# Fitting a nanobody to a Mor transcription activator domain

How do you grip a small protein surface where charged, greasy and backbone groups sit close together? Burying a hydrophobic side chain pays only if it fits, and burying a polar group costs something unless it finds a partner in place of water. That is the problem posed by this target, a Mor transcription activator domain-containing protein from Enterococcus.

Target sequence: MVEKELLNSFYQELAELLGEEAMLVFFEHYQGLVISVPKKLYSGKKLAERLAILPPIDLKTKQHLAQKYGYSQRQIERLIKEKQKEDFT

The binder is a 120-residue nanobody (VHH), numbered sequentially along its chain rather than by an antibody scheme.

Starting binder: EVQLVESGGGLVQPGGSLRLSCAASGFTFSRYAMAWFRQAPGKEREFVAESLGEGVNAYGASVVGRFTMSRDDSKNTVYLQMNSLRAEDTAVYYCAARRFGSPPNEYSYWGQGTLVTVSS

Predicted starting complex, target first:
């Protein structure tokens, strides 16, 4: 049983955002550790692999995909080029 | 059959560097968190680092800033770069694996360990 009034601020924040059960799971996995969470929800590598198997896509579609997945158009283009270069070498 | 095989341990001077490797086989590597633990003589096993892949790493406070974990899913291998080594880093280092979403501190697979000795 969690004593809410005794929670430190970080775990109180997590409990309010996610619920106590999820907060406790996070505490049990990561207490005392140093971790940096990624800015991107989606893997750039996996996204590049998905895009590399599609037919050539136009600029508008690239812009849409970039915005949808939280990448810039330049990042999308770079990832595709690196994957295509990898496949030909 | 699951295997985790550590290598790269040895004797090194204080302030030196060493790189450990752990080659994995027998499971779907991309579905597992990979970790390093260490155990010094007469002490309990201590968490060192864990990698979820794609640069998402967690470190114990005693090694943050000095140790860097990396992971190569194409080779089913993880690495631990240990810099600025100290005598207190002397231990047997173990590679371990847990499936994503497993209960906390439940590692299903362990290697045999590789000895790191930091001494003058």
């Amino acid at each position: 049983m969690v004593e809410k009034e005794l929670l430190n601020s970080f775990y109180q924040e997590l409990a309010e955002l996610l619920g106590e059960e999820a907060m406790l799971v996070f505490f049990e996995h990561y207490q005392g550790l140093v971790i940096s969470v990624p800015k991107k929800l989606y893997s750039g590598k996996k996204l590049a692999e998905r895009l590399a198997i599609l037919p050539p896509i136009d600029l508008k579609t690239k812009q849409h995909l970039a915005q949808k997945y939280g990448y810039s158009q330049r990042q999308i283009e770079r990832l595709i080029k690196e994957k295509q270069k990898e496949d030909f070498t | 059959e699951v295997q985790l095989v550590e290598s790269g341990g040895g004797l090194v001077q204080p302030g030196g560097s060493l790189r450990l490797s752990c080659a994995a086989s027998g499971f779907t590597f991309s579905r597992y968190a990979m970790a390093w633990f260490r155990q010094a003589p007469g002490k309990e096993r201590e968490f060192v680092a864990e990698s979820l892949g794609e640069g998402v790493n967690a470190y114990g406070a005693s090694v943050v800033g000095r140790f860097t974990m990396s992971r190569d899913d194409s080779k089913n291998t993880v690495y631990l770069q240990m810099n600025s080594l100290r005598a207190e880093d002397t231990a047997v280092y173990y590679c371990a694996a847990r499936r994503f979403g497993s209960p906390p501190n439940e590692y299903s697979y362990w290697g045999q360990g590789t000895l790191v000795t930091v001494s003058s």

All structures and binding changes here are computed, and none is confirmed by measurement. Each candidate adds mutations to the working design, meaning the best binder so far, and is compared with it. We begin with a nanobody that has no reliable modelled position on the target.

## 1. V56W/A58I/Y59I

With V56W/A58I/Y59I, the binder is predicted to be looser than the start. All three mutations sit in CDR2: positions 56 and 58 gain hydrophobic bulk, and 59 trades an aromatic ring for a branched chain. Neither version docks convincingly, so there are no contacts to explain the decline, and the start remains the working design.

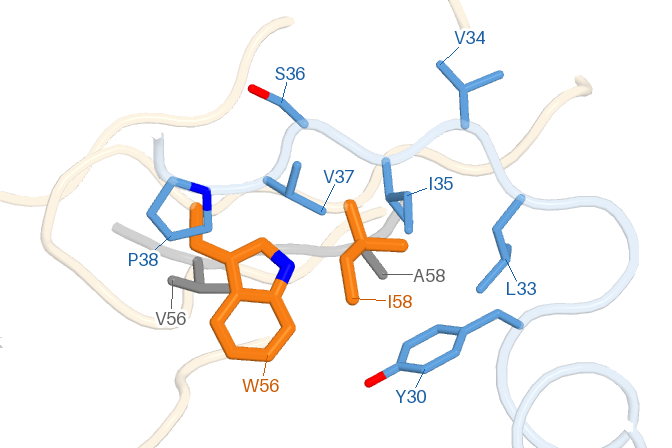
Binder mutations A58I and V56W beside target Y30 and L33 through P38, with old side chains gray, new ones orange and target residues blue. Here and below, any dashes link polar atoms that lie close in one sampled model; the description keeps to bonds found in a majority of the models.

## 2. A58M/Y59L/P104Y

The next change is A58M/Y59L/P104Y, and the predicted outcome is a decline. It puts aliphatic side chains in CDR2 and replaces a rigid CDR3 proline with tyrosine. The binding mode stays unresolved, so no single mutation can be blamed, and none is kept.

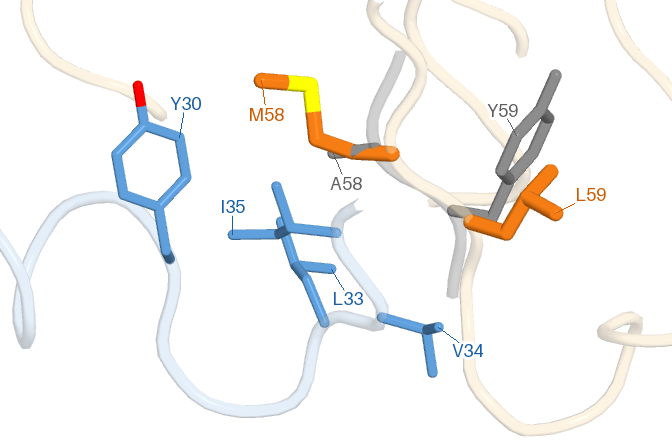
A58M and Y59L with target Y30, L33, V34 and I35.

## 3. E50V/A58I/Y59L

With E50V/A58I/Y59L, predicted binding goes down. CDR2 loses a negative charge and becomes greasier, yet the model still cannot place the binder with confidence. Hydrophobicity alone does not seem to define a binding site, and we stay with the start.

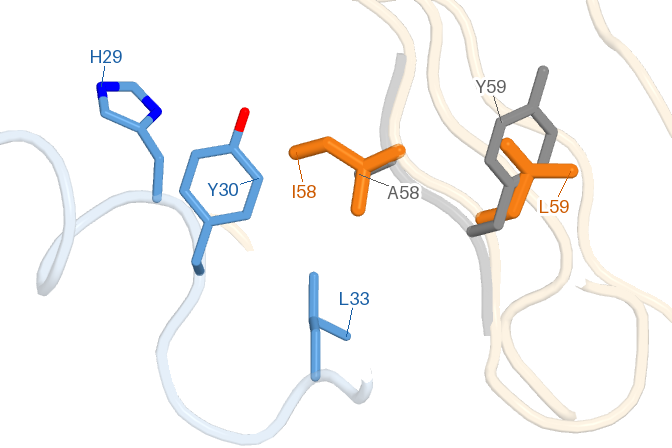
A58I and Y59L with target H29, Y30 and L33, the old binder laid onto the new pose.

## 4. A58I/Y59F/P104I

After A58I/Y59F/P104I, modelled binding deteriorates. Position 59 keeps its ring but loses the hydroxyl, while isoleucine enters both CDR2 and CDR3. Again there is no trustworthy interface to read. Every candidate so far enlarges A58, which makes it a suspect, although it has never changed alone. These mutations are dropped.

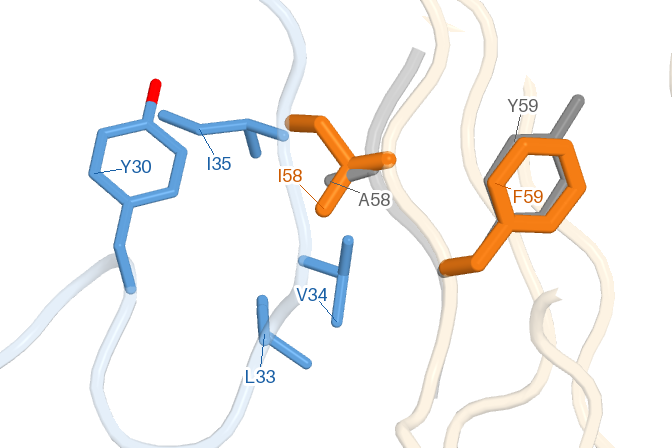
A58I and Y59F with target Y30, L33, V34 and I35.

## 5. Y59M/P103K/P104T

The Y59M/P103K/P104T variant is expected to gain affinity, and a defined pose appears where there was none. In CDR2, M59 makes a backbone-to-backbone hydrogen bond with V34 on a target strand. In CDR3, K103 forms a salt bridge with target E21 and rests against V25, while T104 only brushes target H29.

Lysine suits this helical patch, since its hydrocarbon stem can cover a valine while its charged tip reaches a glutamate. Removing two prolines may also let CDR3 change shape. The three mutations arrive together, so the credit is shared, and all enter the working design.

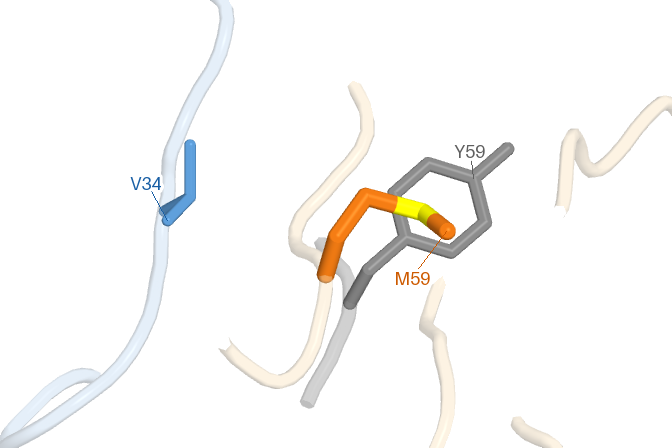
Y59M beside target V34.

## 6. A58I

Following A58I alone, predicted binding is reduced. In the working design, this CDR2 alanine nestles against target Y30 and L33; with isoleucine, the pose becomes uncertain.

The likely reason is that there is room for a methyl group but not for a larger, branched chain. That would also fit the first four candidates, though it does not prove why they decline. A58 stays.

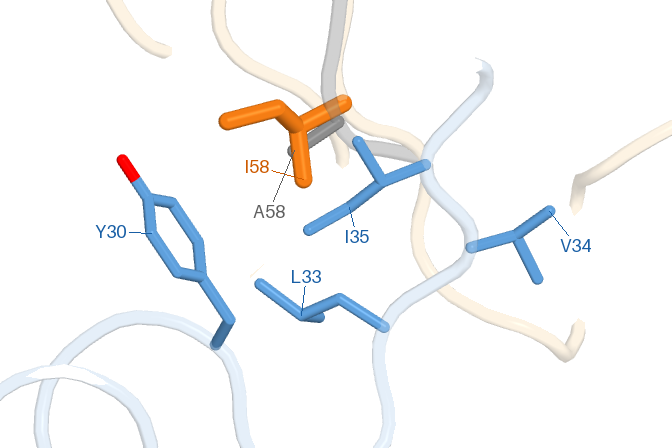
A58I with target Y30, L33, V34 and I35.

## 7. N57H/A58L/N105F

N57H/A58L/N105F gives a binder that is likely much looser, according to the model. Beforehand, binder N57 pairs its backbone with target S36, A58 contacts Y30 and L33, and N105 in CDR3 lies against H29. Afterwards there is no dependable pose.

Crowding at 58 is again plausible, but the new rings at 57 and 105 could contribute to so large a drop. The working design is unchanged.

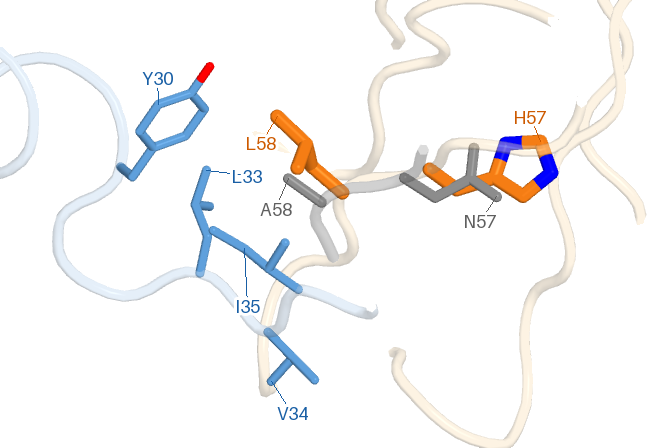
A58L and N57H with target Y30, L33, V34 and I35.

## 8. T104A

Make the single change T104A, and the predicted outcome is essentially no change. Threonine hardly reaches target H29, whereas the smaller alanine settles against both E28 and H29. Elsewhere in CDR3, K103 loses its salt bridge to E21 and N105 loses its packing with H29.

The loop appears to exchange one set of contacts for another of similar value. T104 is retained.

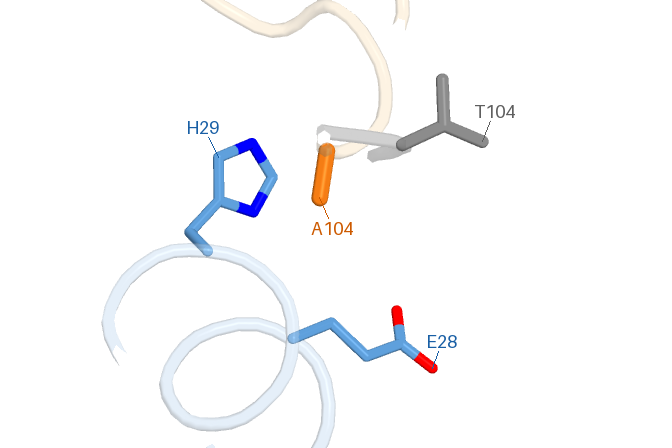
T104A with target E28 and H29.

## 9. M59Y/K103L/N105R

With M59Y/K103L/N105R, predicted binding stays about where it is. Y59 makes the same backbone bond to target V34 as methionine, so that bond does not require one particular side chain. L103 cannot form the E21 salt bridge and only grazes V25, E28 and H29. R105 keeps the packing against H29 and adds a hydrogen bond to its backbone.

In CDR2, V56 gains contact with target I35 while N57 loses its bond to S36. Gains and losses plausibly cancel, and nothing is carried forward.

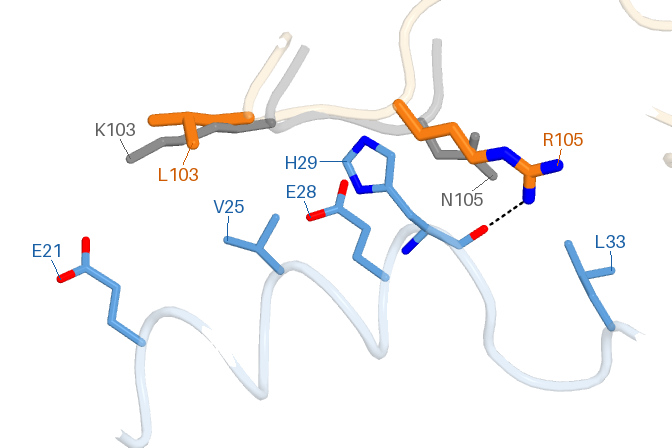
K103L and N105R with target E21, V25, E28, H29 and L33.

## 10. V56I

After V56I, modelled binding remains comparable. Both side chains lean on target P38, so the extra carbon finds no new partner, and the neighbouring N57 loses its backbone bond to S36. A slightly longer branched chain apparently offers no net benefit here, and V56 stays.

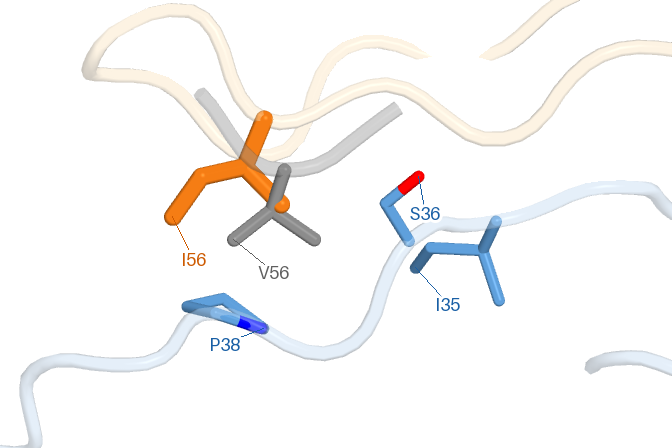
V56I with target I35, S36 and P38.

## 11. M59Y/K103G/T104P

The M59Y/K103G/T104P variant is expected to lose affinity. It restores two starting residues and removes the side chain that reaches target E21 and V25. The model no longer settles on a pose.

Since Y59 is tolerated in candidate 9, the flexible glycine and constrained proline in CDR3 are the more natural suspects, though neither is tested alone. The candidate is set aside.

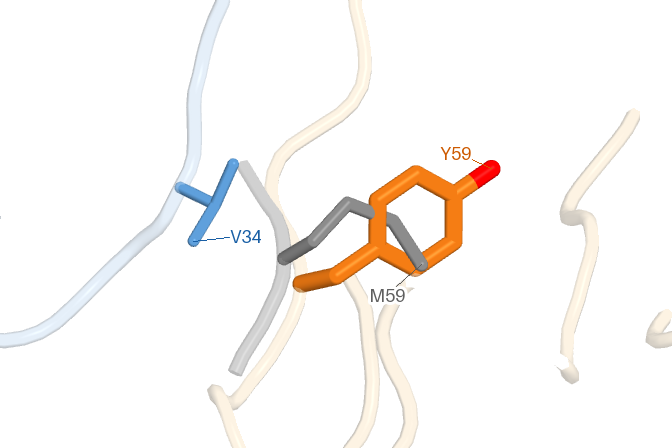
M59Y beside target V34.

## 12. M59Y/K103R/T104N

Following M59Y/K103R/T104N, predicted binding is reduced. Arginine preserves the charge at 103 and asparagine keeps 104 polar, yet the pose that holds the V34 bond and E21 salt bridge becomes unreliable.

The contacts cannot say why. A positive charge at 103 is evidently not enough in this combination, so the working design stands.

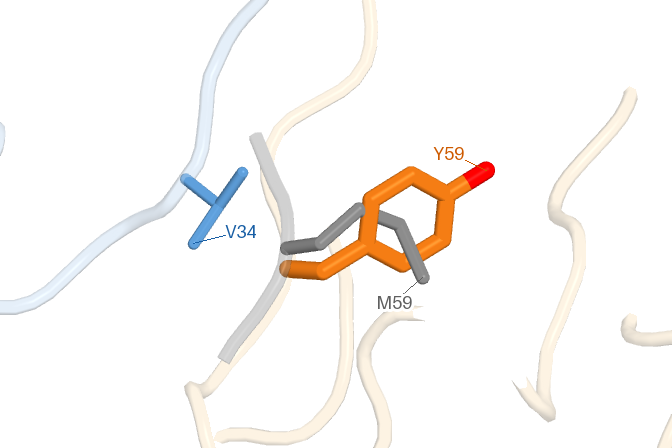
M59Y with target V34.

## 13. N105K

N105K yields a binder that is predicted to be tighter. Asparagine simply packs against target H29. The longer lysine lies along both E28 and H29 and hydrogen-bonds to the H29 backbone, much as arginine does in candidate 9. Its reach and donor group probably suit this part of the helix, and nearby E28 may welcome the charge.

CDR2 adjusts too: L52 meets target Y30 and V56 meets I35, while N57 loses its bond to S36. This gain belongs to one mutation, and K105 joins the working design.

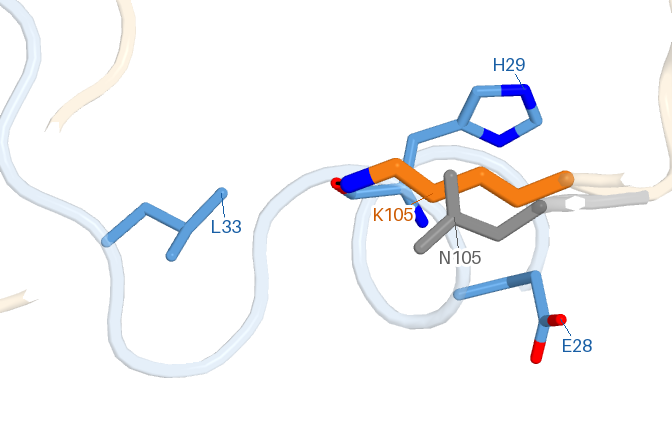
N105K with target E28, H29 and L33.

## 14. L52T/V56F/N57T

The change is L52T/V56F/N57T, all in CDR2, and the predicted outcome is a large improvement. Where valine reaches target I35 and P38, F56 spreads across Y30, I35, V37 and P38. T57 restores the backbone bond with S36, which N57 was only skimming. T52 gives up leucine's contact with Y30 and has no consistent partner.

A broad, flat ring seems well matched to this hydrophobic patch. The smaller residue at 52 may make room for it, and the β-branched threonine at 57 may favor an extended backbone. None of these effects is isolated, and all three mutations are carried forward.

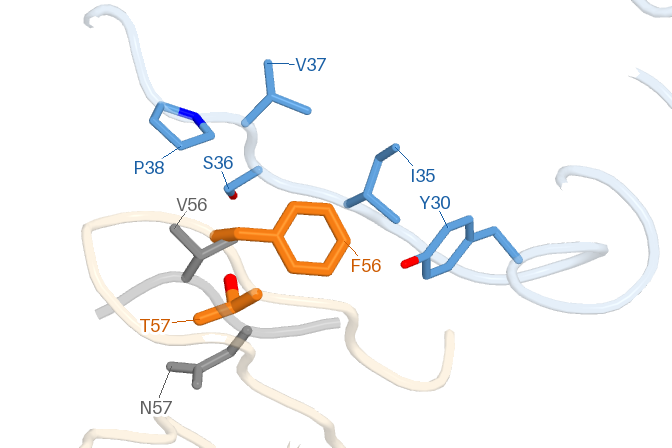
V56F and N57T with target Y30, I35, S36, V37 and P38.

## 15. E54L/A58G/K105I

With E54L/A58G/K105I, predicted binding goes down sharply, and no clear pose survives. Leucine cannot supply the hydrogen bond that E54 in CDR2 makes to target S43. Glycine removes the methyl tucked against Y30 and L33, and isoleucine has no side-chain donor for the H29 backbone.

Any of these losses could matter, so the result does not rank them. None of the mutations is kept.

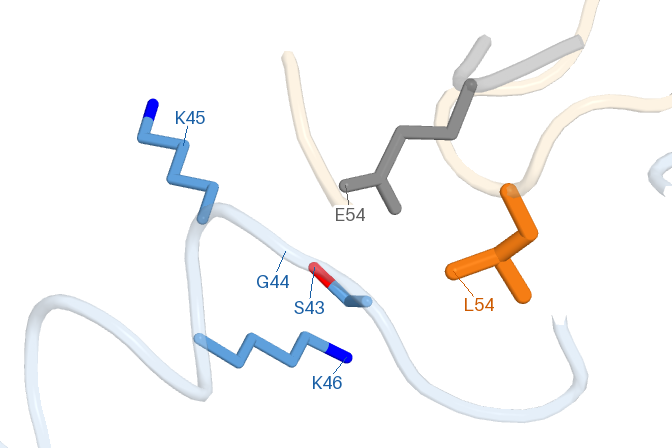
E54L with target S43, G44, K45 and K46, the variant laid onto the earlier design's pose.

## 16. E54D/G55R/F56M

After E54D/G55R/F56M, modelled binding deteriorates. D54 keeps the charge but, being shorter, loses the hydrogen bond to target S43 and only grazes S43 and P38. R55 skims S36 and P38, gaining nothing evident over glycine. M56 still contacts Y30 and P38 but lets go of I35 and V37.

Reach at 54 and breadth at 56 both appear useful, although they change together here. The working design is retained.

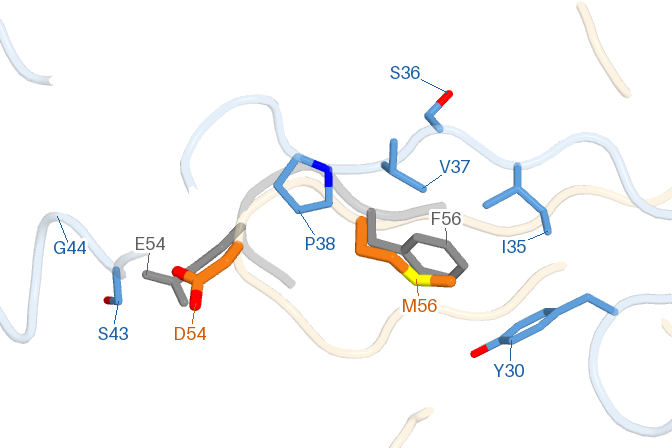
F56M and E54D with target Y30, I35 through P38, S43 and G44.

## 17. F56I/T104N/K105R

The F56I/T104N/K105R variant is expected to lose a great deal of affinity. I56 abandons the hydrophobic patch and makes only glancing contact with target S36. N104 loses threonine's light touch on E28 and H29, and K103 comes away from E21 and V25. R105 keeps the H29 packing and backbone bond and also reaches Y30.

Losing the ring is a plausible main cause, but CDR3 shifts as well, so the blame cannot be assigned. These mutations are dropped.

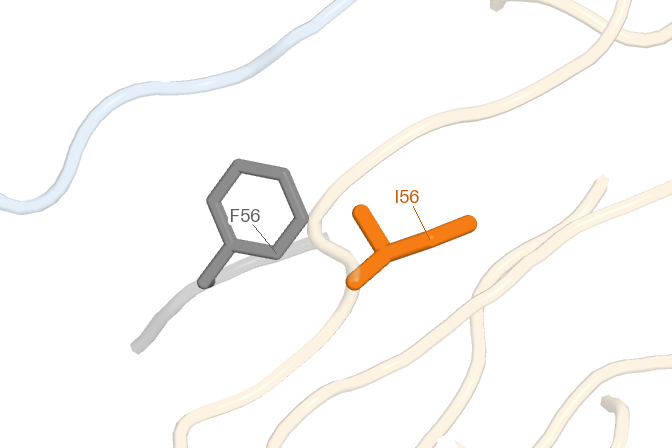
F56I, with the old binder laid onto the new pose and no target residue close enough to be drawn.

## What this target wants

The best design is candidate 14, which carries L52T/V56F/N57T/Y59M/P103K/P104T/N105K. It has a confidently modelled interface and is predicted to bind far better than the start.

Final binder: EVQLVESGGGLVQPGGSLRLSCAASGFTFSRYAMAWFRQAPGKEREFVAESTGEGFTAMGASVVGRFTMSRDDSKNTVYLQMNSLRAEDTAVYYCAARRFGSKTKEYSYWGQGTLVTVSS

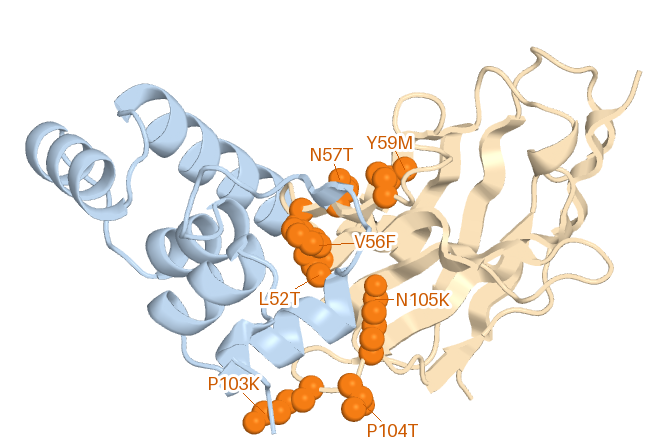
The final complex, with the target pale blue, the binder pale orange and side chains that differ from the start as orange spheres.

The predictions favor a CDR2 that runs along the target's strand, with the backbones of binder T57 and M59 bonding to S36 and V34. Its side chains need matching sizes: phenylalanine at 56 to cover target Y30, I35, V37 and P38, a small alanine at 58 against Y30 and L33, and a glutamate at 54 long enough to reach S43. Framework residues F47 and V64 add packing on target L33 and V34, respectively, though neither is varied.

In CDR3, the predictions favor long side chains with polar tips. K105 lies against target H29 and bonds to its backbone, S102 adds another hydrogen bond to H29, and K103 spans V25 to reach E21, although that salt bridge can be traded for other contacts. Position 104 accepts threonine or alanine.

The clearest thing to avoid is extra bulk at 58. With less certainty, because the mutations come in groups, the predictions also disfavor giving up the ring at 56, shortening or removing the acid at 54, proline or asparagine at 104, and purely hydrophobic residues at 105.